The target was the small ribosomal subunit protein uS10 from Bacilli. Its binding site was a largely hydrophobic surface formed by the helix carrying Val84, Leu87 and Met88, the strand from Ile98 to Ile100, and the neighbouring loops.

Target sequence: MAKQKIRIRLKAYDHRILDQSAEKIVDTAKRSGAEVSGPIPLPTERNVFTILRAVHKYKDSREQFEMRTHKRLIDIVNPTPQTVDSLMRLDLPSGVDIEIKL

The starting binder was a nanobody: EVQLVESGGGLVQTGDSLRLSCAASGSFSSVLSEAWFRQAPGKQRELVARVDILHSPTYADFAKVRFTISRDTAKQTVYLQMSSLRPEDTAVYYCAVRQASRSYWGQGTQVTVSS

Backbone model:
């Protein structure tokens, strides 16, 4: 029976840096001897913003902007203190948001 | 972003005990480790104690016997219990939080130990 699991959720607007970051995390955890599940894509979060445009004929003119947040899930099974140390040394882009749970 | 506020510092006498607190706010769920560092005048900042996400503590040699790091997850607070304080422990003590490639630091709390 596995003792512990670290669950990592990655979020980014740019899926390219997200997937690169996910690969770095997976490779790092595997090299430390931990078992890794993922990266698993999670449903993309969609935020729509509506801006009223002031034009001389029509005040209610509208533009819509969409931002998509891409997400990945990684489970690290049986992590060791070496695993955590290696993760702390990773250099990840600032556009990637990381949520880590035990 | 994580914001850290240290408290509990002050002037104490040799042999006294002191408990430092570090309250965290913000996105705390992404923390890989929490640590205390100290910096005496004219010296480099040095690790005192760290506790990682696996609850594994690490202590500097000078702290192994006299200091204890602990975490209160419900309060999002990390403590440093210092016992048998000596004048050489005089320093500004900083709380630090490590997320992956990012580190966050508090402003520090002064500890002064007089004879």
């Amino acid at each position: 029976m596995a003792k512990q699991k670290i669950r990592i959720r990655l979020k980014a607007y740019d899926h390219r840096i997200l997937d690169q970051s996910a690969e770095k995390i997976v490779d790092t955890a595997k090299r430390s001897g931990a078992e890794v599940s993922g990266p698993i894509p999670l449903p993309t979060e969609r935020n729509v913003f509506t801006i009223l445009r002031a034009v001389h004929k029509y005040k209610d003119s509208r533009e819509q902007f969409e931002m998509r947040t891409h997400k990945r899930l990684i489970d690290i099974v049986n992590p060791t203190p070496q695993t955590v140390d290696s993760l702390m040394r990773l250099d990840l882009p600032s556009g990637v948001d990381i949520e880590i749970k035990l | 972003e994580v914001q850290l506020v240290e408290s509990g510092g002050g002037l104490v006498q040799t042999g006294d005990s002191l408990r430092l607190s570090c309250a965290a706010s913000g996105s705390f769920s992404s923390v890989l480790s929490e640590a205390w560092f100290r910096q005496a005048p004219g010296k480099q900042r040095e690790l005192v104690a760290r506790v990682d996400i696996l609850h594994s503590p690490t202590y500097a040699d000078f702290a192994k016997v006299r200091f204890t790091i602990s975490r209160d997850t419900a309060k999002q607070t990390v403590y440093l219990q210092m016992s048998s304080l000596r004048p050489e422990d005089t320093a500004v003590y900083y709380c630090a939080v490590r997320q992956a490639s990012r580190s966050y630091w508090g402003q520090g709390t002064q500890v002064t130990v007089s004879s």

Residues were numbered sequentially along each chain, not by an antibody scheme. All structures, and every rise, fall or lack of change in binding, were computed rather than measured. Each candidate was made from, and compared with, the best design so far, termed the reference. Mutations always refer to the binder.

The first candidate carried A100M in CDR3, where alanine only grazed target Leu87, Met88, Leu90, Leu92 and Ile98. Computed binding went up, and this became the reference. Methionine packed against target Ile25, Leu87 and Ile98, probably filling hydrophobic space that alanine left empty. Binder Gln99 and Ser101 also gained hydrogen bonds to the target backbone, while binder Ser30 lost one.

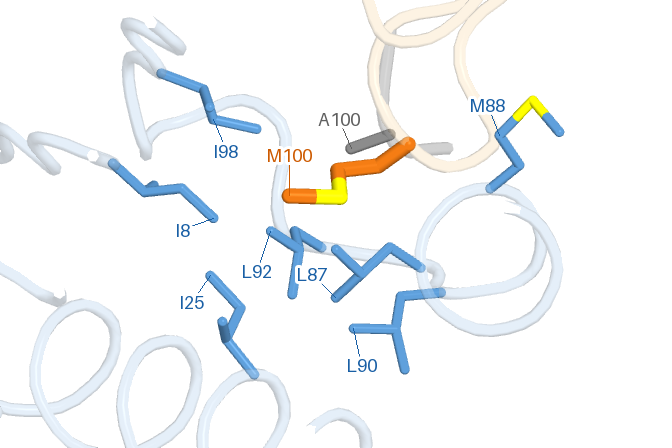
A100M (old side chain gray, new orange) among target residues (blue), including Ile25, Leu87 and Ile98. Here and below, any dashes link polar atoms that lie close in one sampled model; the text goes by what most predictions agree on, which may be fewer bonds.

The next candidate combined L32V in CDR1 with R102S in CDR3. Leu32 had rested on target Leu87, Met88 and Ile100, and Arg102 had hydrogen-bonded to the backbone of target Pro93 and Val96. Computed binding fell sharply. No reliable bound arrangement emerged, so new contacts could not be described, and the two mutations could not be separated.

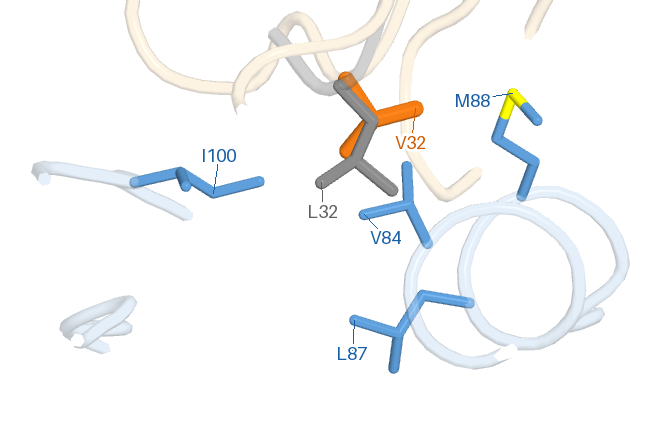
L32V beside target Val84, Leu87, Met88 and Ile100.

L54F altered a CDR2 leucine lying against target Pro79, Thr80, Pro81 and Val84. The result was a large drop in computed binding. Phenylalanine touched the same residues, but binder Arg98 no longer packed on target Met88. The bulkier ring may have shifted how the nanobody sat.

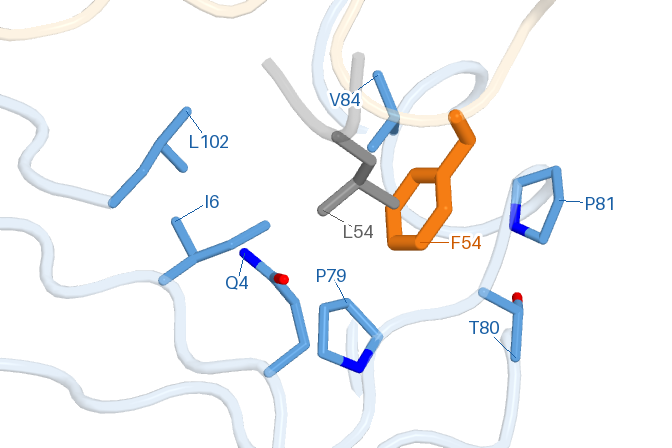
L54F with target Pro79, Thr80, Pro81 and Val84.

Two CDR1 mutations, S30L and L32I, were then paired. Ser30 had brushed target Glu99 and Ile100, while Leu32 contacted target Leu87, Met88 and Ile100. Computed binding went down. Leu30 found no stable partner, Ile32 missed target Leu87, and binder Ser33 lost target Met88. Looser packing on the helix was a plausible cause, although either mutation could have contributed.

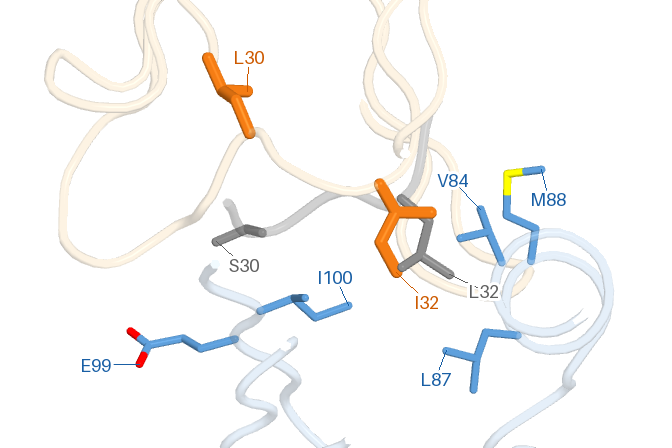
S30L and L32I near target Leu87, Met88, Glu99 and Ile100.

L32F alone placed an aromatic ring where leucine met target Leu87, Met88 and Ile100. Computed binding declined steeply. Phenylalanine kept those partners and added target Val84, so lost contacts were not the explanation. The space may have suited leucine's shape better than a broad, rigid ring.

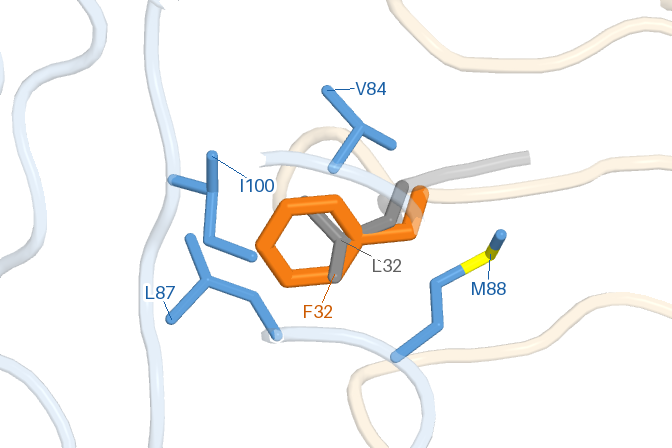
L32F against target Val84, Leu87, Met88 and Ile100.

In V31I, the residue replaced was a CDR1 valine in marginal contact with target Ile100. Computed binding decreased. Isoleucine made no lasting contact with the target, and the contacts offered little explanation for the loss.

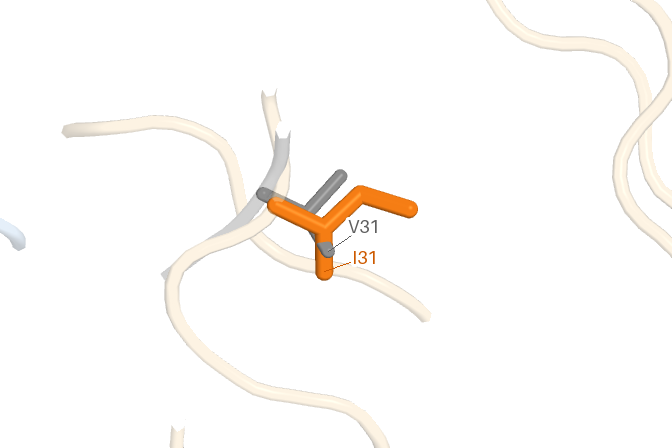
V31I, with no target residue near enough to be drawn.

M100I exchanged the methionine packed against target Ile25, Leu87 and Ile98 for a branched side chain. Computed binding was essentially unchanged, and methionine was retained. Isoleucine kept target Ile98 and otherwise met Ile8, Leu90, Leu92 and Ile100, while the hydrogen bonds of its binder neighbours rearranged. This hydrophobic pocket appeared to accept either side chain, provided it was filled more fully than by alanine.

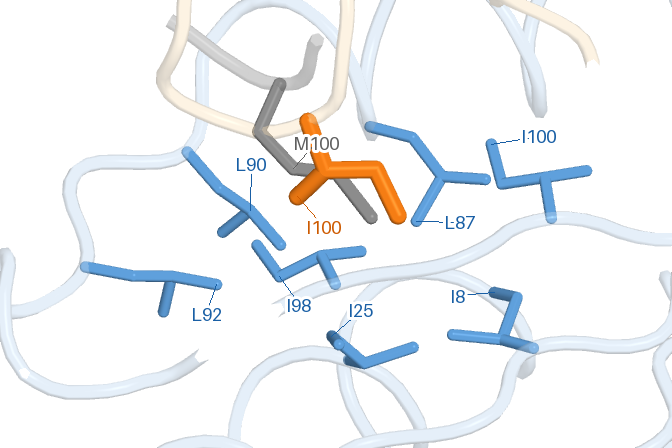
M100I among target Ile8, Ile25, Leu87, Leu90, Leu92, Ile98 and Ile100.

R102Q replaced the arginine that bonded to the backbone of target Pro93 and Val96. Computed binding held level, and the reference was kept. Glutamine formed no persistent contact, suggesting that the arginine's bonds added little. By inference, L32V was the likelier cause of the earlier drop with R102S, although serine was never tested alone.

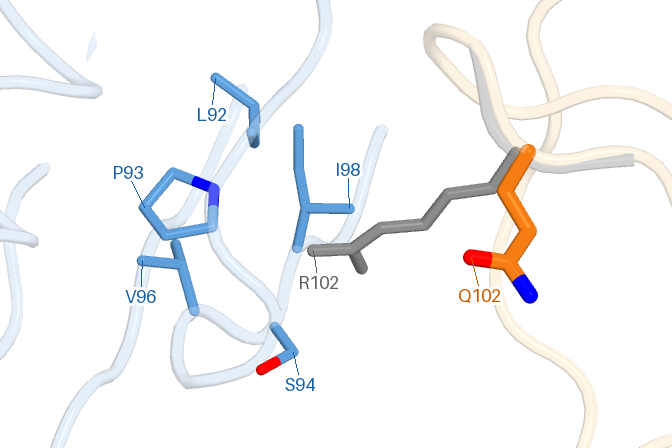
R102Q near target Pro93, Ser94 and Val96.

The S101R candidate changed a CDR3 serine that hydrogen-bonded to target Asp91 and to the backbone of target Met88 and Leu90. Computed binding went down. Arginine formed no salt bridge with Asp91, instead packing on target Leu92 and bonding to its backbone. Binder Gln99 and Arg102 lost their backbone bonds too, suggesting that the long side chain disturbed a closely fitted loop.

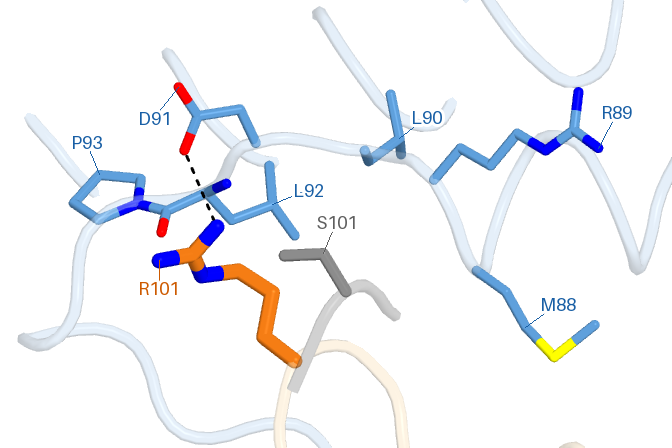
S101R beside target Met88, Leu90, Asp91 and Leu92.

D52Y was introduced in CDR2, where aspartate lay against target Val84. A fall in computed binding followed. Tyrosine packed on target Met88 instead, and binder His55 newly contacted target Pro81 and bonded to its backbone. These additions may have reflected a less favourable placement of the loop.

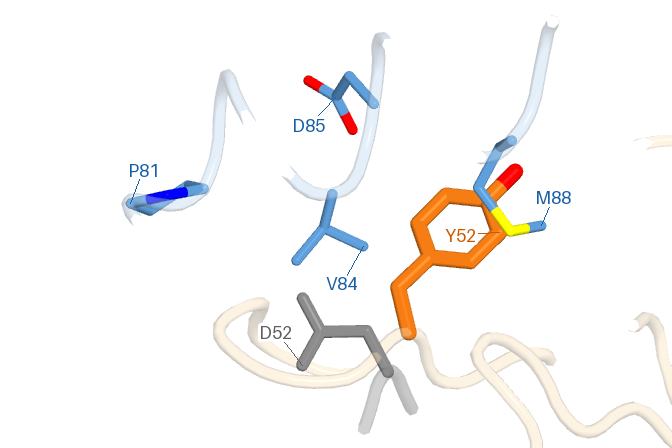
D52Y with target Pro81, Val84, Asp85 and Met88.

R50F substituted a CDR2 arginine that scarcely reached target Met88. Computed binding was lower. Phenylalanine made no steady contact, so its hydrophobic surface apparently went unused, but the contacts did not account for the decrease.

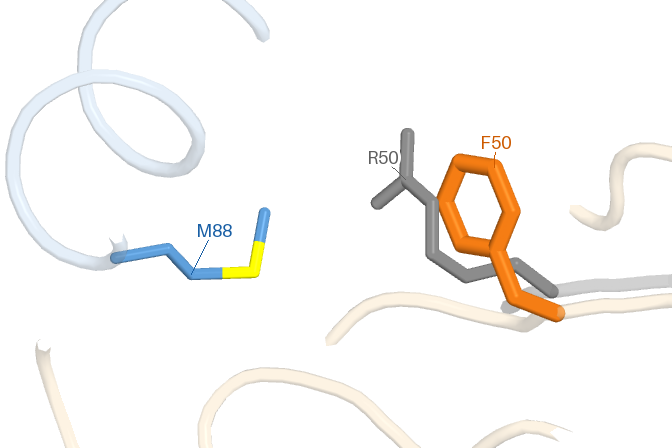
R50F near target Met88.

S30G removed the serine side chain that lightly touched target Glu99 and Ile100. Computed binding rose, and the candidate became the reference, now carrying A100M and S30G. Glycine itself only skimmed target Ile100, but binder Ser29 gained packing on target Glu99. The added backbone freedom may have let CDR1 settle against the strand.

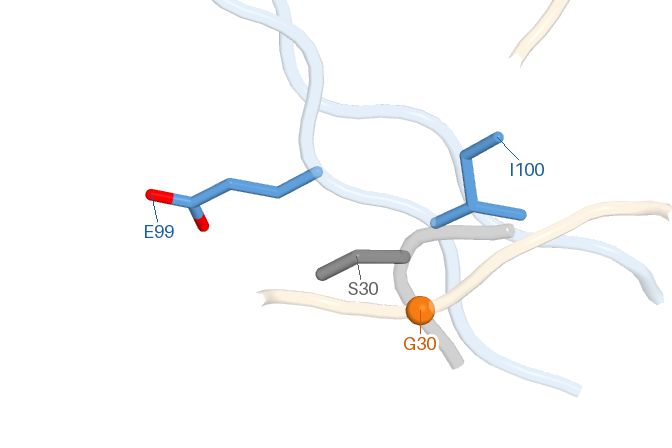
S30G beside target Glu99 and Ile100.

D52Y was tested on this new reference, in which aspartate made only faint contact with target Val84. Computed binding dropped markedly. Tyrosine again reached target Met88 and binder His55 again engaged target Pro81, while binder Met100 lost its packing on target Ile98. The CDR2 rearrangement may have come at the expense of the CDR3 fit.

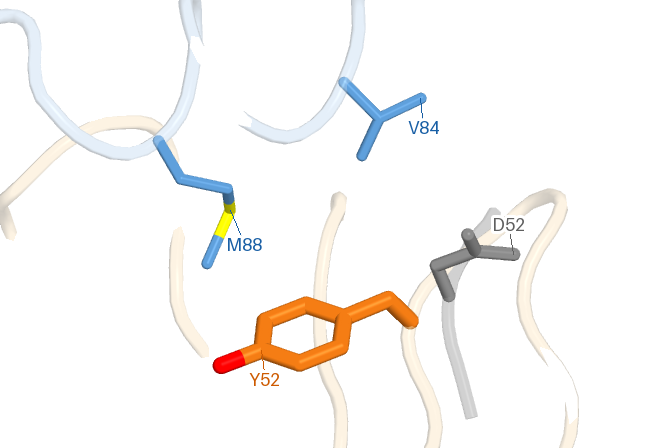
D52Y near target Val84 and Met88.

L32I was next made alone, at the leucine contacting target Leu87, Met88 and Ile100. Computed binding went down by a wide margin. Isoleucine gained target Val84 but lost target Ile100, and binder Arg98 stopped packing on target Met88. Together with the valine and phenylalanine candidates, this suggested that the position depended on leucine's particular shape, not simply on hydrophobicity.

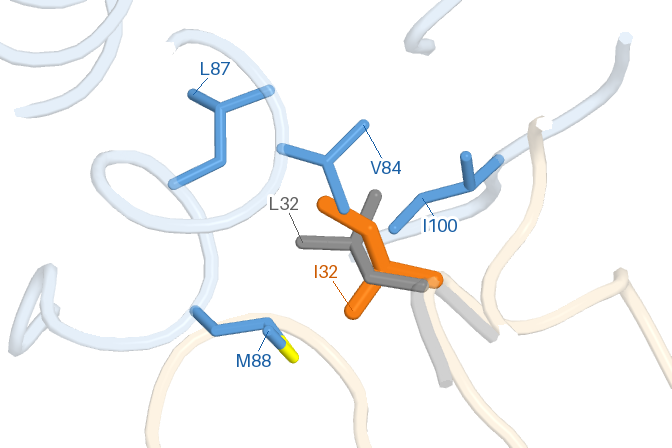
L32I with target Val84, Leu87, Met88 and Ile100.

H55G and P57T were combined in CDR2. His55 had just reached target Leu102, and Pro57 had no regular contact. Computed binding increased, and both mutations entered the reference. Neither new residue held a contact, although binder Asp52 now packed on target Val84. A more flexible loop was a possible reason, but the gain could not be assigned to either mutation.

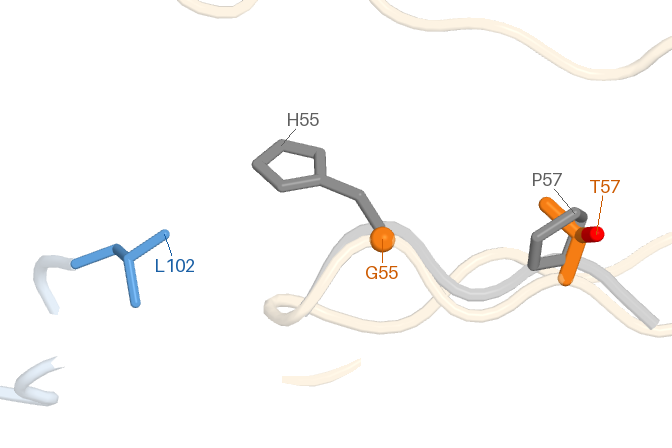
H55G and P57T, with target Leu102.

Q99L replaced a CDR3 glutamine that packed on target Ile98 and hydrogen-bonded to its backbone. Computed binding decreased. Leucine, whose side chain cannot form hydrogen bonds, only brushed target Met88. Backbone pairings were also lost between binder Ser29 and target Ile100, and between binder Ser101 and target Met88 and Leu90. The glutamine had probably helped hold both loops in register.

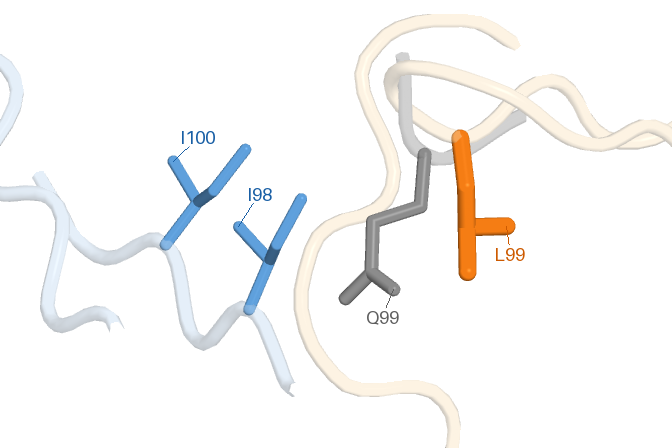
Q99L near target Ile98 and Ile100.

D52Y was then made on the reference containing Gly55 and Thr57, where aspartate packed on target Val84. Computed binding went up, and the mutation was carried forward. Tyrosine once more lay on target Met88. Binder Met100 gained target Leu90, while binder Leu54 lost target Pro81. The contact between position 55 and target Pro81 seen in both earlier attempts did not appear, suggesting that the remodelled loop accommodated the ring differently.

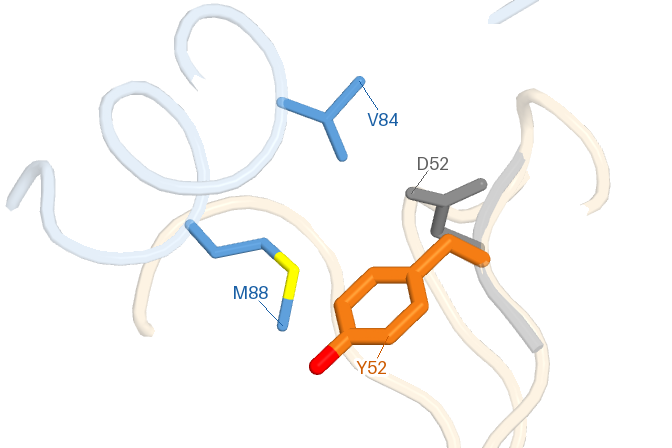
D52Y alongside target Val84 and Met88.

S29I altered a CDR1 serine that bonded to the backbone of target Ile98, packed on target Glu99 and paired backbone to backbone with target Ile100. Computed binding showed no clear change, and serine was retained. Isoleucine kept only the backbone pairing, while binder Gln99 gained packing on target Ile100. That pairing needs no particular side chain and may have been this position's main contribution.

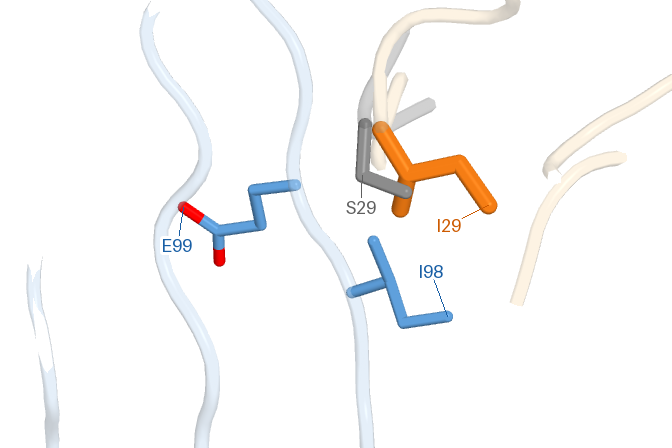
S29I beside target Ile98 and Glu99.

The best design overall carried S30G, D52Y, H55G, P57T and A100M. Its computed binding was far above that of the starting nanobody, and its interface was predicted with confidence.

Final sequence: EVQLVESGGGLVQTGDSLRLSCAASGSFSGVLSEAWFRQAPGKQRELVARVYILGSTTYADFAKVRFTISRDTAKQTVYLQMSSLRPEDTAVYYCAVRQMSRSYWGQGTQVTVSS

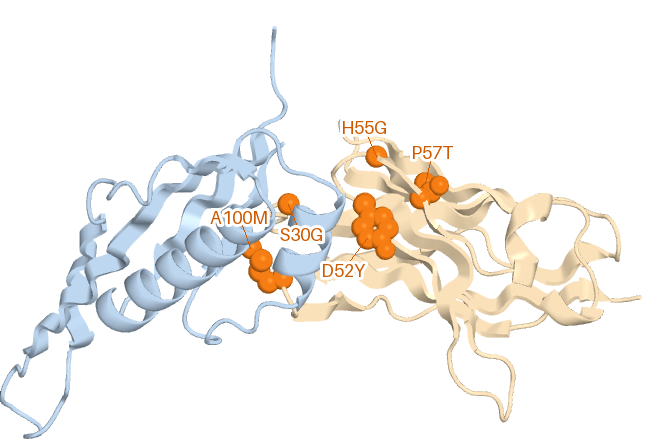
The final complex, with the target pale blue, the binder pale orange and the side chains that differ from the start as orange spheres.

Overall, the predictions favoured well-fitted hydrophobic side chains bordered by hydrogen bonds to the target backbone. Binder position 100 called for methionine or isoleucine in the pocket around target Leu90 and Ile98. Leucine was preferred at binder position 32, against target Leu87, Met88 and Ile100, and at position 54, against target Pro79, Thr80 and Val84. Binder Ser33 and Arg98 also covered target Met88, and binder Ile53 covered target Val84, but these were not varied. On the polar side, the predictions favoured binder Gln99 for the backbone of target Ile98, the small Ser101 for the loop at target Leu90 and Asp91, and a preserved backbone pairing at binder position 29.

Glycine at binder position 30 and the Gly55 and Thr57 pair were favoured despite making little direct contact, and Tyr52 on target Met88 was favoured only with that pair present. The predictions argued against aromatic rings at binder positions 32 and 54, beta-branched residues at 32, leucine at 99, arginine at 101, and added hydrophobic bulk at 31 and 50, where it found nothing to pack on.